Side-chain swaps in a minibinder against SpoVG

The target is the bacterial putative septation protein SpoVG: MRITEVKVLPVDGDEKLKAYVTVKLDDCFVIRDMKVIKGTTGFFVAMPAKKMKDGTYRDLVHPLDKPTRQMLEDLVMDEYKKIQPTGHSDTAYSKAV

The starting design is a 90-residue minibinder: GEYERPQNPMNEALSKLKRKGQMKVLKRALKKSKDKKLKKDIRAILKEMKKSKDPDDDEVFYHEISHLFAQNVNDMKLFIESYNEVMAEQ

Structure prediction before any mutation:
């Protein structure tokens, strides 16, 4: 499985939601509504999730292993840093794990 | 019929919780963990969850918890164990 495109659409004026993200897999499958979030402990990439009627949330899609999760997050965050509309390319991305 | 497609076990447990339940599980994980960095992050998230009066923040908290505990197998196991313990007390 290859990530063949990453599109990042920045969000202005939200303290936590920083961007919507679309990724394309093998040039033939698209995942929409991923997000870059400035969380309590740093920036991270959130998977698309559905809000259930009872107020809980459920992922629609997510990586099943660490190498895939890391590759996806790195590619998205690299793209996000390039297109920062309000800051320099040195936006704090990494938090110690 | 057909059963639902499983998520990973950690996300499956998390998806059954609202803010109050999530906080209970985080507090249990905080007591069980020996990882200073993880404990610091859990405390920070709990502080924001306690302060927040905006229901829209619940989506962010879901994602933060999912991300925090998905970093390795040990953290995922910790969340699942904490979840099971909290559920057994109810």
């Amino acid at each position: 499985m290859r990530i063949t495109e990453v599109k990042v659409l920045p969000v202005d004026g939200d303290e936590k939601l920083k961007a919507y993200v679309t990724v394309k897999l093998d040039d033939c499958f698209v995942i929409r509504d991923m997000k870059v979030i400035k969380g309590t402990t740093g920036f991270f990439v959130a998977m698309p999730a559905k809000k259930m009627k009872d107020g809980t949330y459920r992922d629609l899609v997510h990586p099943l292993d660490k190498p895939t999760r890391q590759m996806l997050e790195d590619l998205v965050m690299d793209e996000y840093k390039k297109i920062q509309p309000t800051g320099h390319s040195d936006t704090a991305y990494s938090k110690a794990v | 019929g057909e059963y639902e497609r499983p998520q990973n076990p950690m996300n499956e447990a998390l998806s059954k919780l609202k803010r109050k339940g999530q906080m209970k599980v985080l507090k249990r994980a905080l007591k069980k963990s020996k990882d200073k960095k993880l404990k610091k992050d859990i405390r920070a998230i709990l502080k924001e969850m306690k302060k927040s009066k905006d229901p829209d923040d619940d989506e962010v908290f879901y994602h933060e918890i999912s991300h925090l505990f998905a970093q390795n197998v040990n953290d995922m196991k910790l969340f699942i164990e904490s979840y099971n313990e909290v559920m057994a007390e109810q």

All structures and binding outcomes here are predicted by computation, not measured.

Are the paired binder swaps A44->S and H67->F harmful or helpful to the complex? Neither; they are predicted to be roughly neutral, so the starting design stays. In helix 4, phenylalanine rests against target F44 as histidine does, and also reaches target E73. Position 44, in helix 3, only grazes the target as either residue. The extra contact brings no evident benefit.

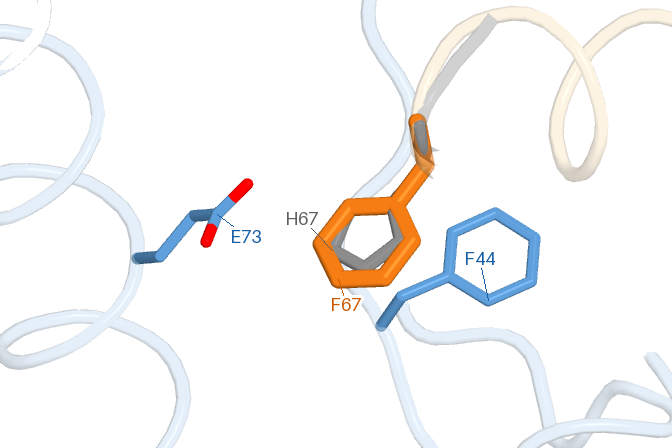
Binder H67->F beside target F44 and E73, with the old side chain gray, the new one orange and target residues blue. The close-ups each come from a single predicted structure, whose polar contacts are dashed; the discussion ignores those that don't recur across predictions.

What is the net effect of S66->K on binding? A predicted gain, making this the best design so far. The serine, in helix 4, has no steady partner, whereas lysine forms a salt bridge with target D59. A longer polar side chain reaching toward that acid may be what helps, though binder E64 also gains hydrogen bonds to target T41.

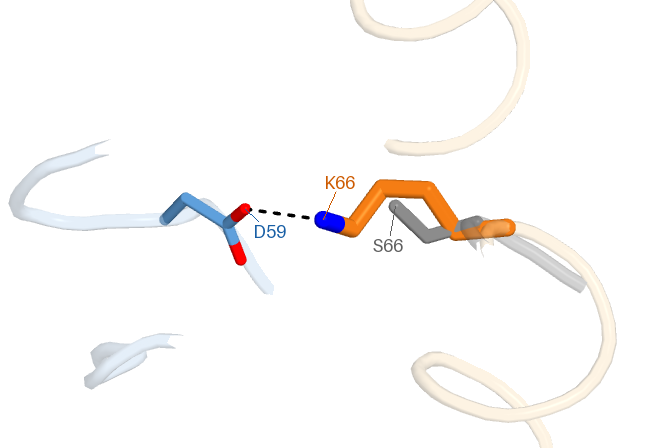
Binder S66->K beside target D59.

Is binding enhanced by E64->T? No, predicted binding is diminished, and glutamate stays. From helix 4, it lies against target G39, T40 and F44 and hydrogen-bonds to the backbone and side chains of target T40 and T41. Threonine keeps only the F44 contact, probably because it is too short to reach the loop's hydrogen-bond donors.

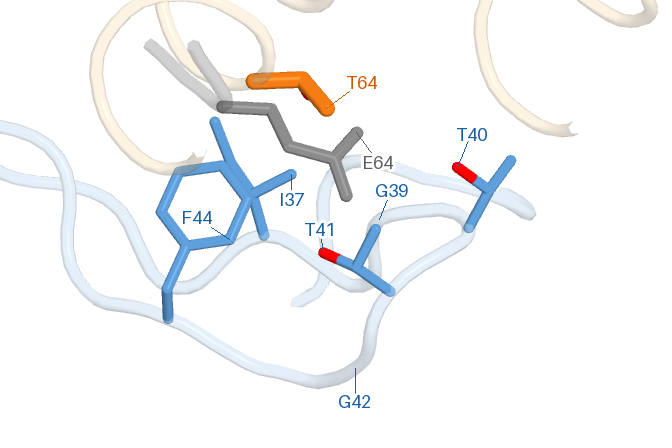
Binder E64->T among target I37, G39, T40, T41 and F44.

Is L17->F bad news for binding? Yes, the predicted loss is large, and leucine is kept. Both side chains, in the loop after helix 1, merely brush target T56. The neighboring binder K18 trades contact with target G55 for a hydrogen bond to the backbone of target D54, but these small changes do not explain so large a drop.

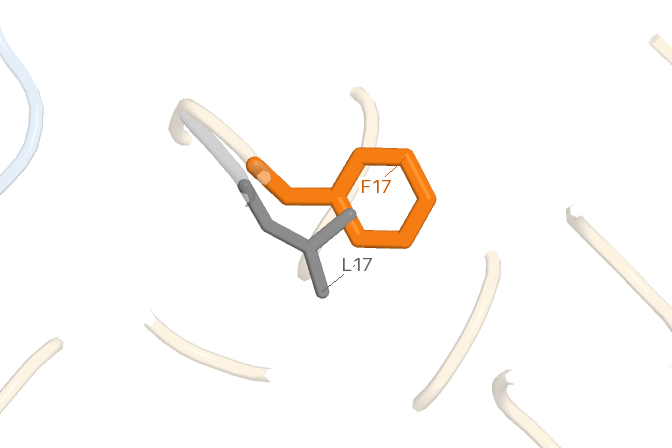
Binder L17->F, with no target residue near enough to be drawn.

How would E59->M change the binder's engagement with the target? It leaves predicted engagement about the same, so this step is not adopted. Glutamate, in helix 4, forms a salt bridge with target K35 and leans on target Y57. Methionine lies against both, suggesting that nonpolar contact can make up for the lost charge pair.

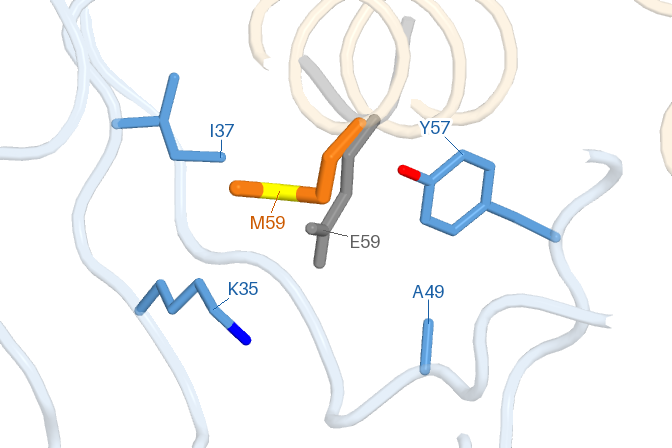
Binder E59->M among target K35, I37, A49 and Y57.

Is the binder swap K16->Q harmful or helpful? Neither, according to the prediction, and lysine stays. This helix 1 residue skims target T56, and glutamine adds only a faint touch on target R58. With so little contact, the positive charge seems to matter little.

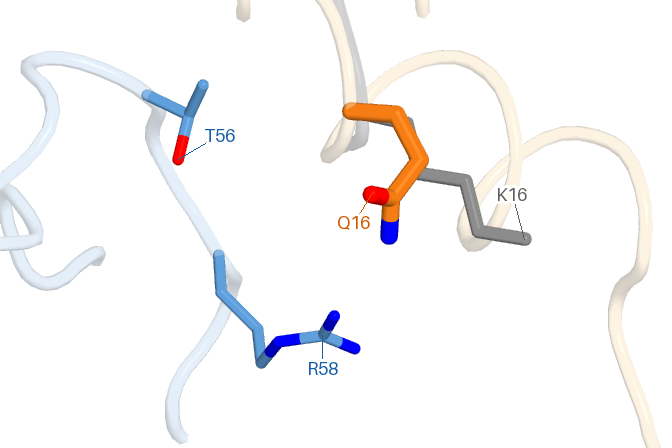
Binder K16->Q near target T56 and R58.

What is the net effect of adding N84->K to the best design so far? No net effect is predicted, and the swap is dropped. Neither side chain at this helix 5 position makes lasting contact with the target, so the new charge has no apparent partner there.

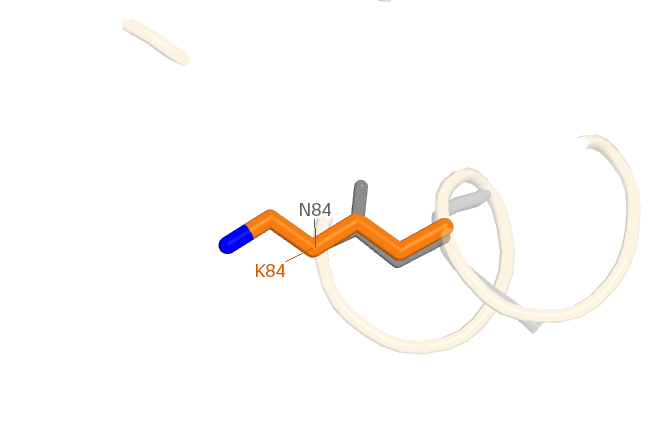
Binder N84->K, with no target residue close enough to show.

Does H63->F enhance binding? No, predicted binding is greatly diminished, so histidine remains. It sits in helix 4 against target I37, F44 and A46. Phenylalanine keeps these contacts and adds target A49, but binder Y62 loses contact with target R58, and binder E64 loses a hydrogen bond to target T41. Although the patch is hydrophobic, the larger ring may unsettle its neighbors.

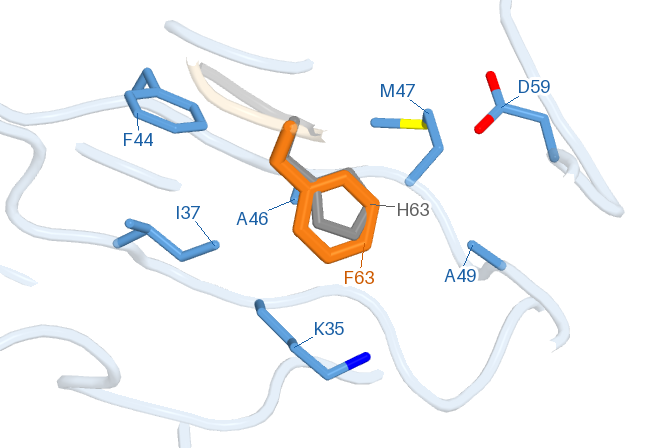
Binder H63->F among target residues including I37, F44, A46 and A49.

Are N11->H and H67->L together bad news for binding? Yes, the prediction worsens, and neither is kept. Position 11, in helix 1, loses its light touch on target H62. Leucine at 67 still meets target F44 and adds target A96, while binder H63 loses target I37 and binder E64 loses its bond to the backbone of target T41. This step cannot show which swap is responsible.

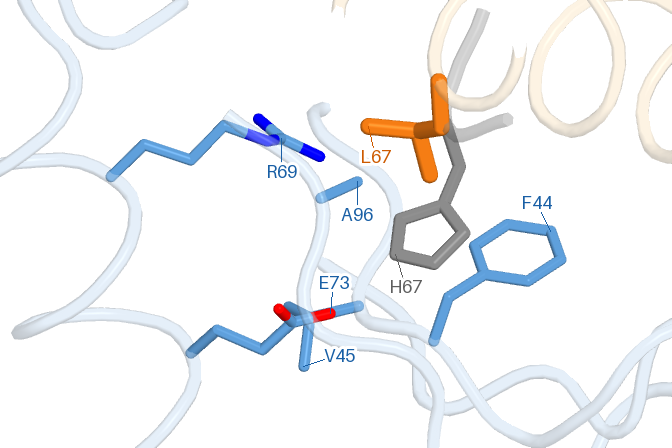
Binder H67->L near target F44, V45, R69, E73 and A96.

How would A70->I change engagement? It strengthens predicted engagement and joins S66->K in the best design so far. At the end of helix 4, alanine hydrogen-bonds through its backbone to target R69, whereas isoleucine nestles against that arginine. Binder Y3 also gains contact with target K66 and a hydrogen bond to target R69. The larger nonpolar side chain plausibly suits the arginine's long hydrocarbon stem.

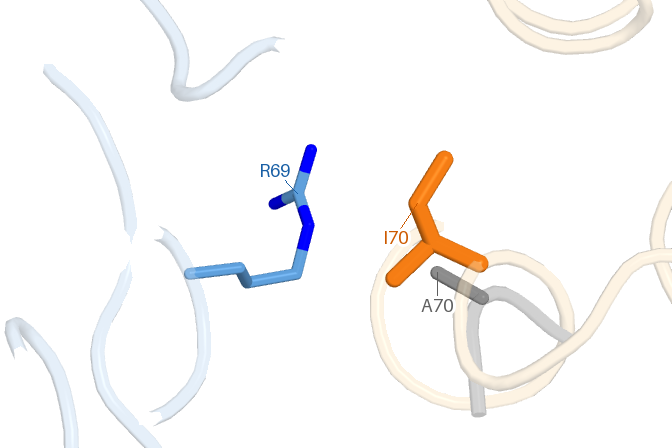
Binder A70->I beside target R69.

Does K24->L harm or help the complex? Neither; the computed result is roughly neutral, and lysine stays. This helix 2 position has no stable target contact before or after. Elsewhere, binder E4 takes over from binder Y3 at target K66 and R69, with no apparent advantage.

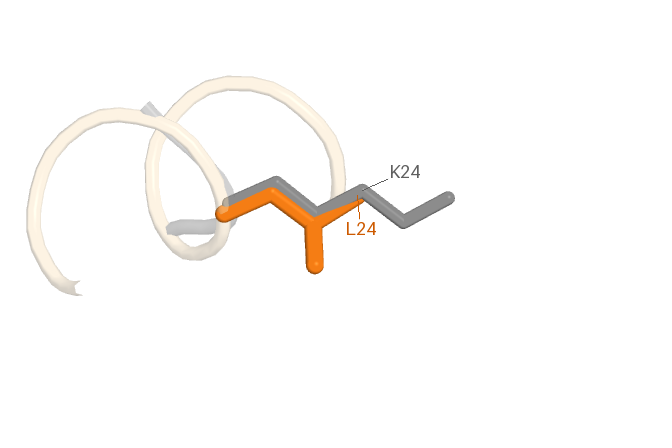
Binder K24->L, with no target residue within drawing range.

What is the net effect of I70->S? A net loss in predicted binding, so isoleucine is retained. The small, polar serine hardly reaches target R69, and binder Y3 loses its contacts with target K66 and R69. Both alanine and serine fare worse than isoleucine, which supports the idea that nonpolar bulk is useful here.

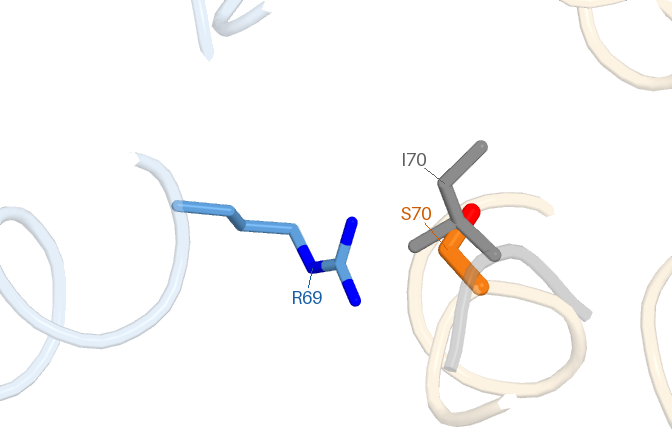
Binder I70->S beside target R69.

Is binding enhanced by E64->L? No, it is predicted to fall sharply, and glutamate is kept. Leucine contacts target I37 and F44, but its side chain cannot hydrogen-bond to target T40 and T41, and the binder shifts on the target. Together with the threonine result, this suggests that glutamate's bonds to the loop help hold the binder in place.

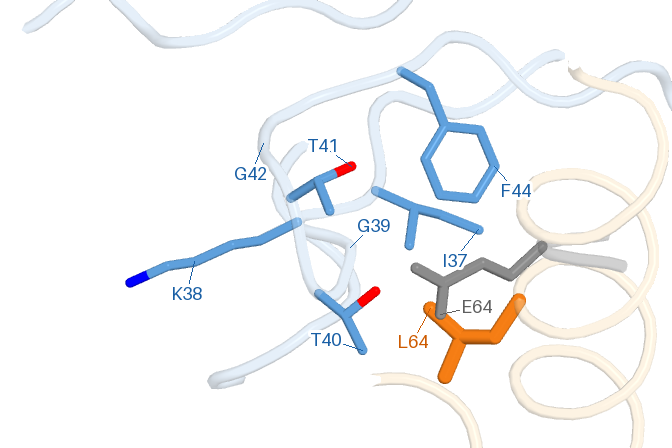
Binder E64->L among target residues including I37, G39, T40, T41 and F44.

Is combining P6->A with E59->M bad news for binding? No, it is predicted to be good news, and both are carried forward. Position 6, in helix 1, has no steady target contact either way. Methionine again replaces the salt bridge to target K35 with packing, and binder Q7 gains a hydrogen bond to target H62. Removing proline might let helix 1 settle better. E59->M was neutral in an earlier design, but P6->A is untested alone, so the credit belongs to the pair.

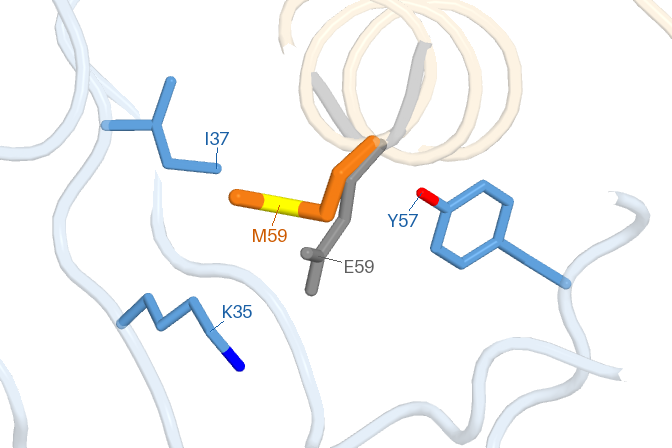
Binder E59->M beside target K35, I37 and Y57.

How would A44->S alone change engagement? Modelled engagement is essentially unchanged, and alanine stays. Either side chain only brushes target T40. Binder E64 recovers a hydrogen bond to target T41 that was lost in the previous step, so that particular bond appears to count for little.

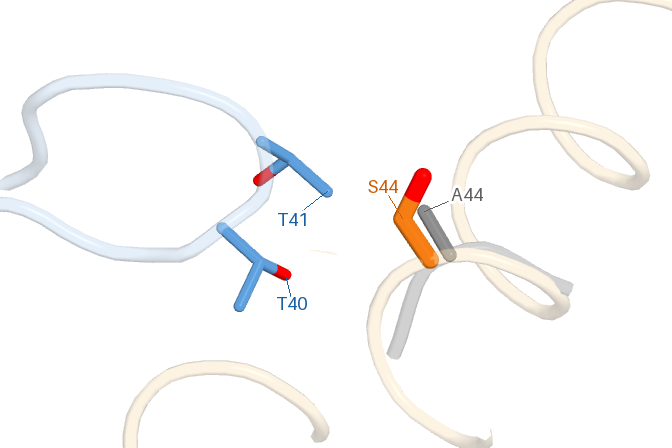
Binder A44->S near target T40 and T41.

Is E4->I harmful or helpful to the complex? Neither, in the prediction, so it is set aside. In helix 1, glutamate lies against target L64, while isoleucine meets target D65 instead. Binder Q7 adds a hydrogen bond to the backbone of target L64, but the exchange seems to be an even one.

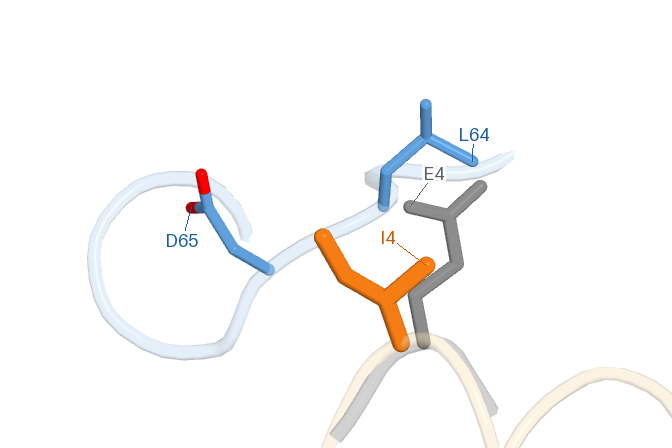
Binder E4->I beside target L64 and D65.

What net effect does D58->V have on binding? Essentially none is predicted, and aspartate remains. This helix 4 residue grazes target Y57, and valine adds only a glancing contact with target G55. The position probably lies too near the rim for a hydrophobic side chain to bury much surface.

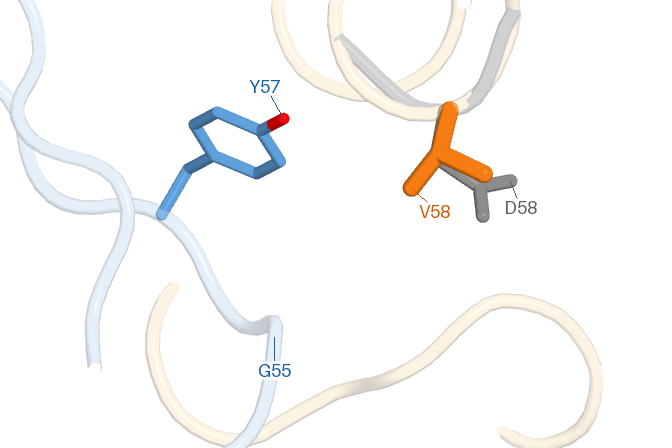
Binder D58->V near target G55 and Y57.

Does E4->F enhance binding? No, predicted binding is essentially unaltered, and the swap is not kept. Phenylalanine rests on target L64 just as glutamate does. Acidic, branched and aromatic side chains all fare alike here, which suggests a tolerant position.

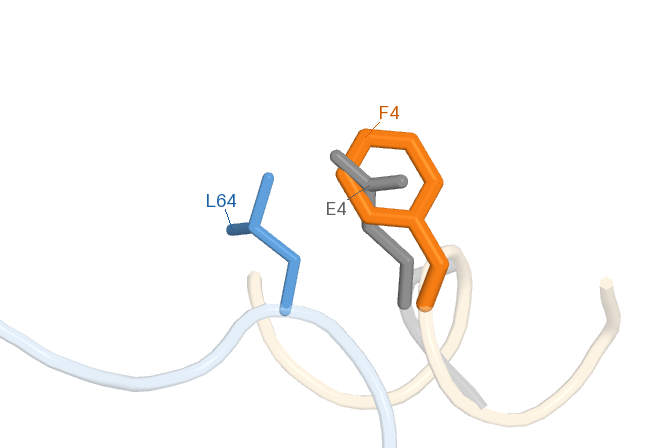
Binder E4->F beside target L64.

Is the binder swap K66->N bad news for binding? No, the prediction is neither good nor bad, and lysine stays. Asparagine gives up the salt bridge and packing with target D59, keeping only a light touch. The salt bridge therefore seems dispensable in this design, and the contacts do not fully explain lysine's earlier advantage over serine.

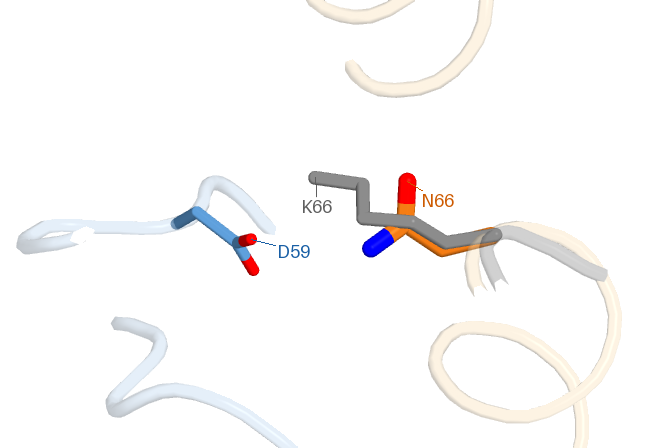
Binder K66->N beside target D59.

The best design overall carries P6->A, E59->M, S66->K and A70->I. It is predicted to bind far better than the starting design, and its interface is modelled with confidence.

Its sequence is: GEYERAQNPMNEALSKLKRKGQMKVLKRALKKSKDKKLKKDIRAILKEMKKSKDPDDDMVFYHEIKHLFIQNVNDMKLFIESYNEVMAEQ

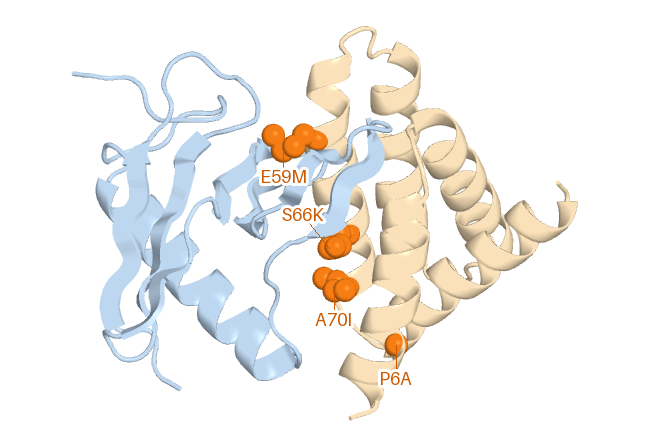
The whole final complex, with the target pale blue, the binder pale orange and the side chains that differ from the start as orange spheres.

The predictions favor a binder whose helix 4 carries most of the interface. They prefer glutamate at binder position 64, hydrogen-bonded to the target's T40 and T41 loop, and histidine at 63, against target I37, F44 and A46. At binder position 70 they favor a bulky nonpolar side chain such as isoleucine against target R69. Binder Y62, never swapped, lies along target Y57, R58 and D59 and hydrogen-bonds to D59, while binder H67 rests on target F44. From helix 1, binder Y3 and Q7 hydrogen-bond to target R69, and binder E12 pairs with target R58.

Facing target D59, lysine at binder position 66 is favored over serine, although asparagine later does about as well. Methionine at binder position 59, against target K35 and Y57, is favored in combination with alanine at 6. Binder positions 4, 16, 24, 44, 58 and 84 tolerate the swaps tried without gaining from them. The predictions argue against threonine or leucine at binder position 64, phenylalanine at 63 or 17, serine at 70, and N11->H paired with H67->L. Added hydrophobic bulk appears useful beside target R69, but costly where it disturbs the hydrogen bonds to the target's T40 and T41 loop.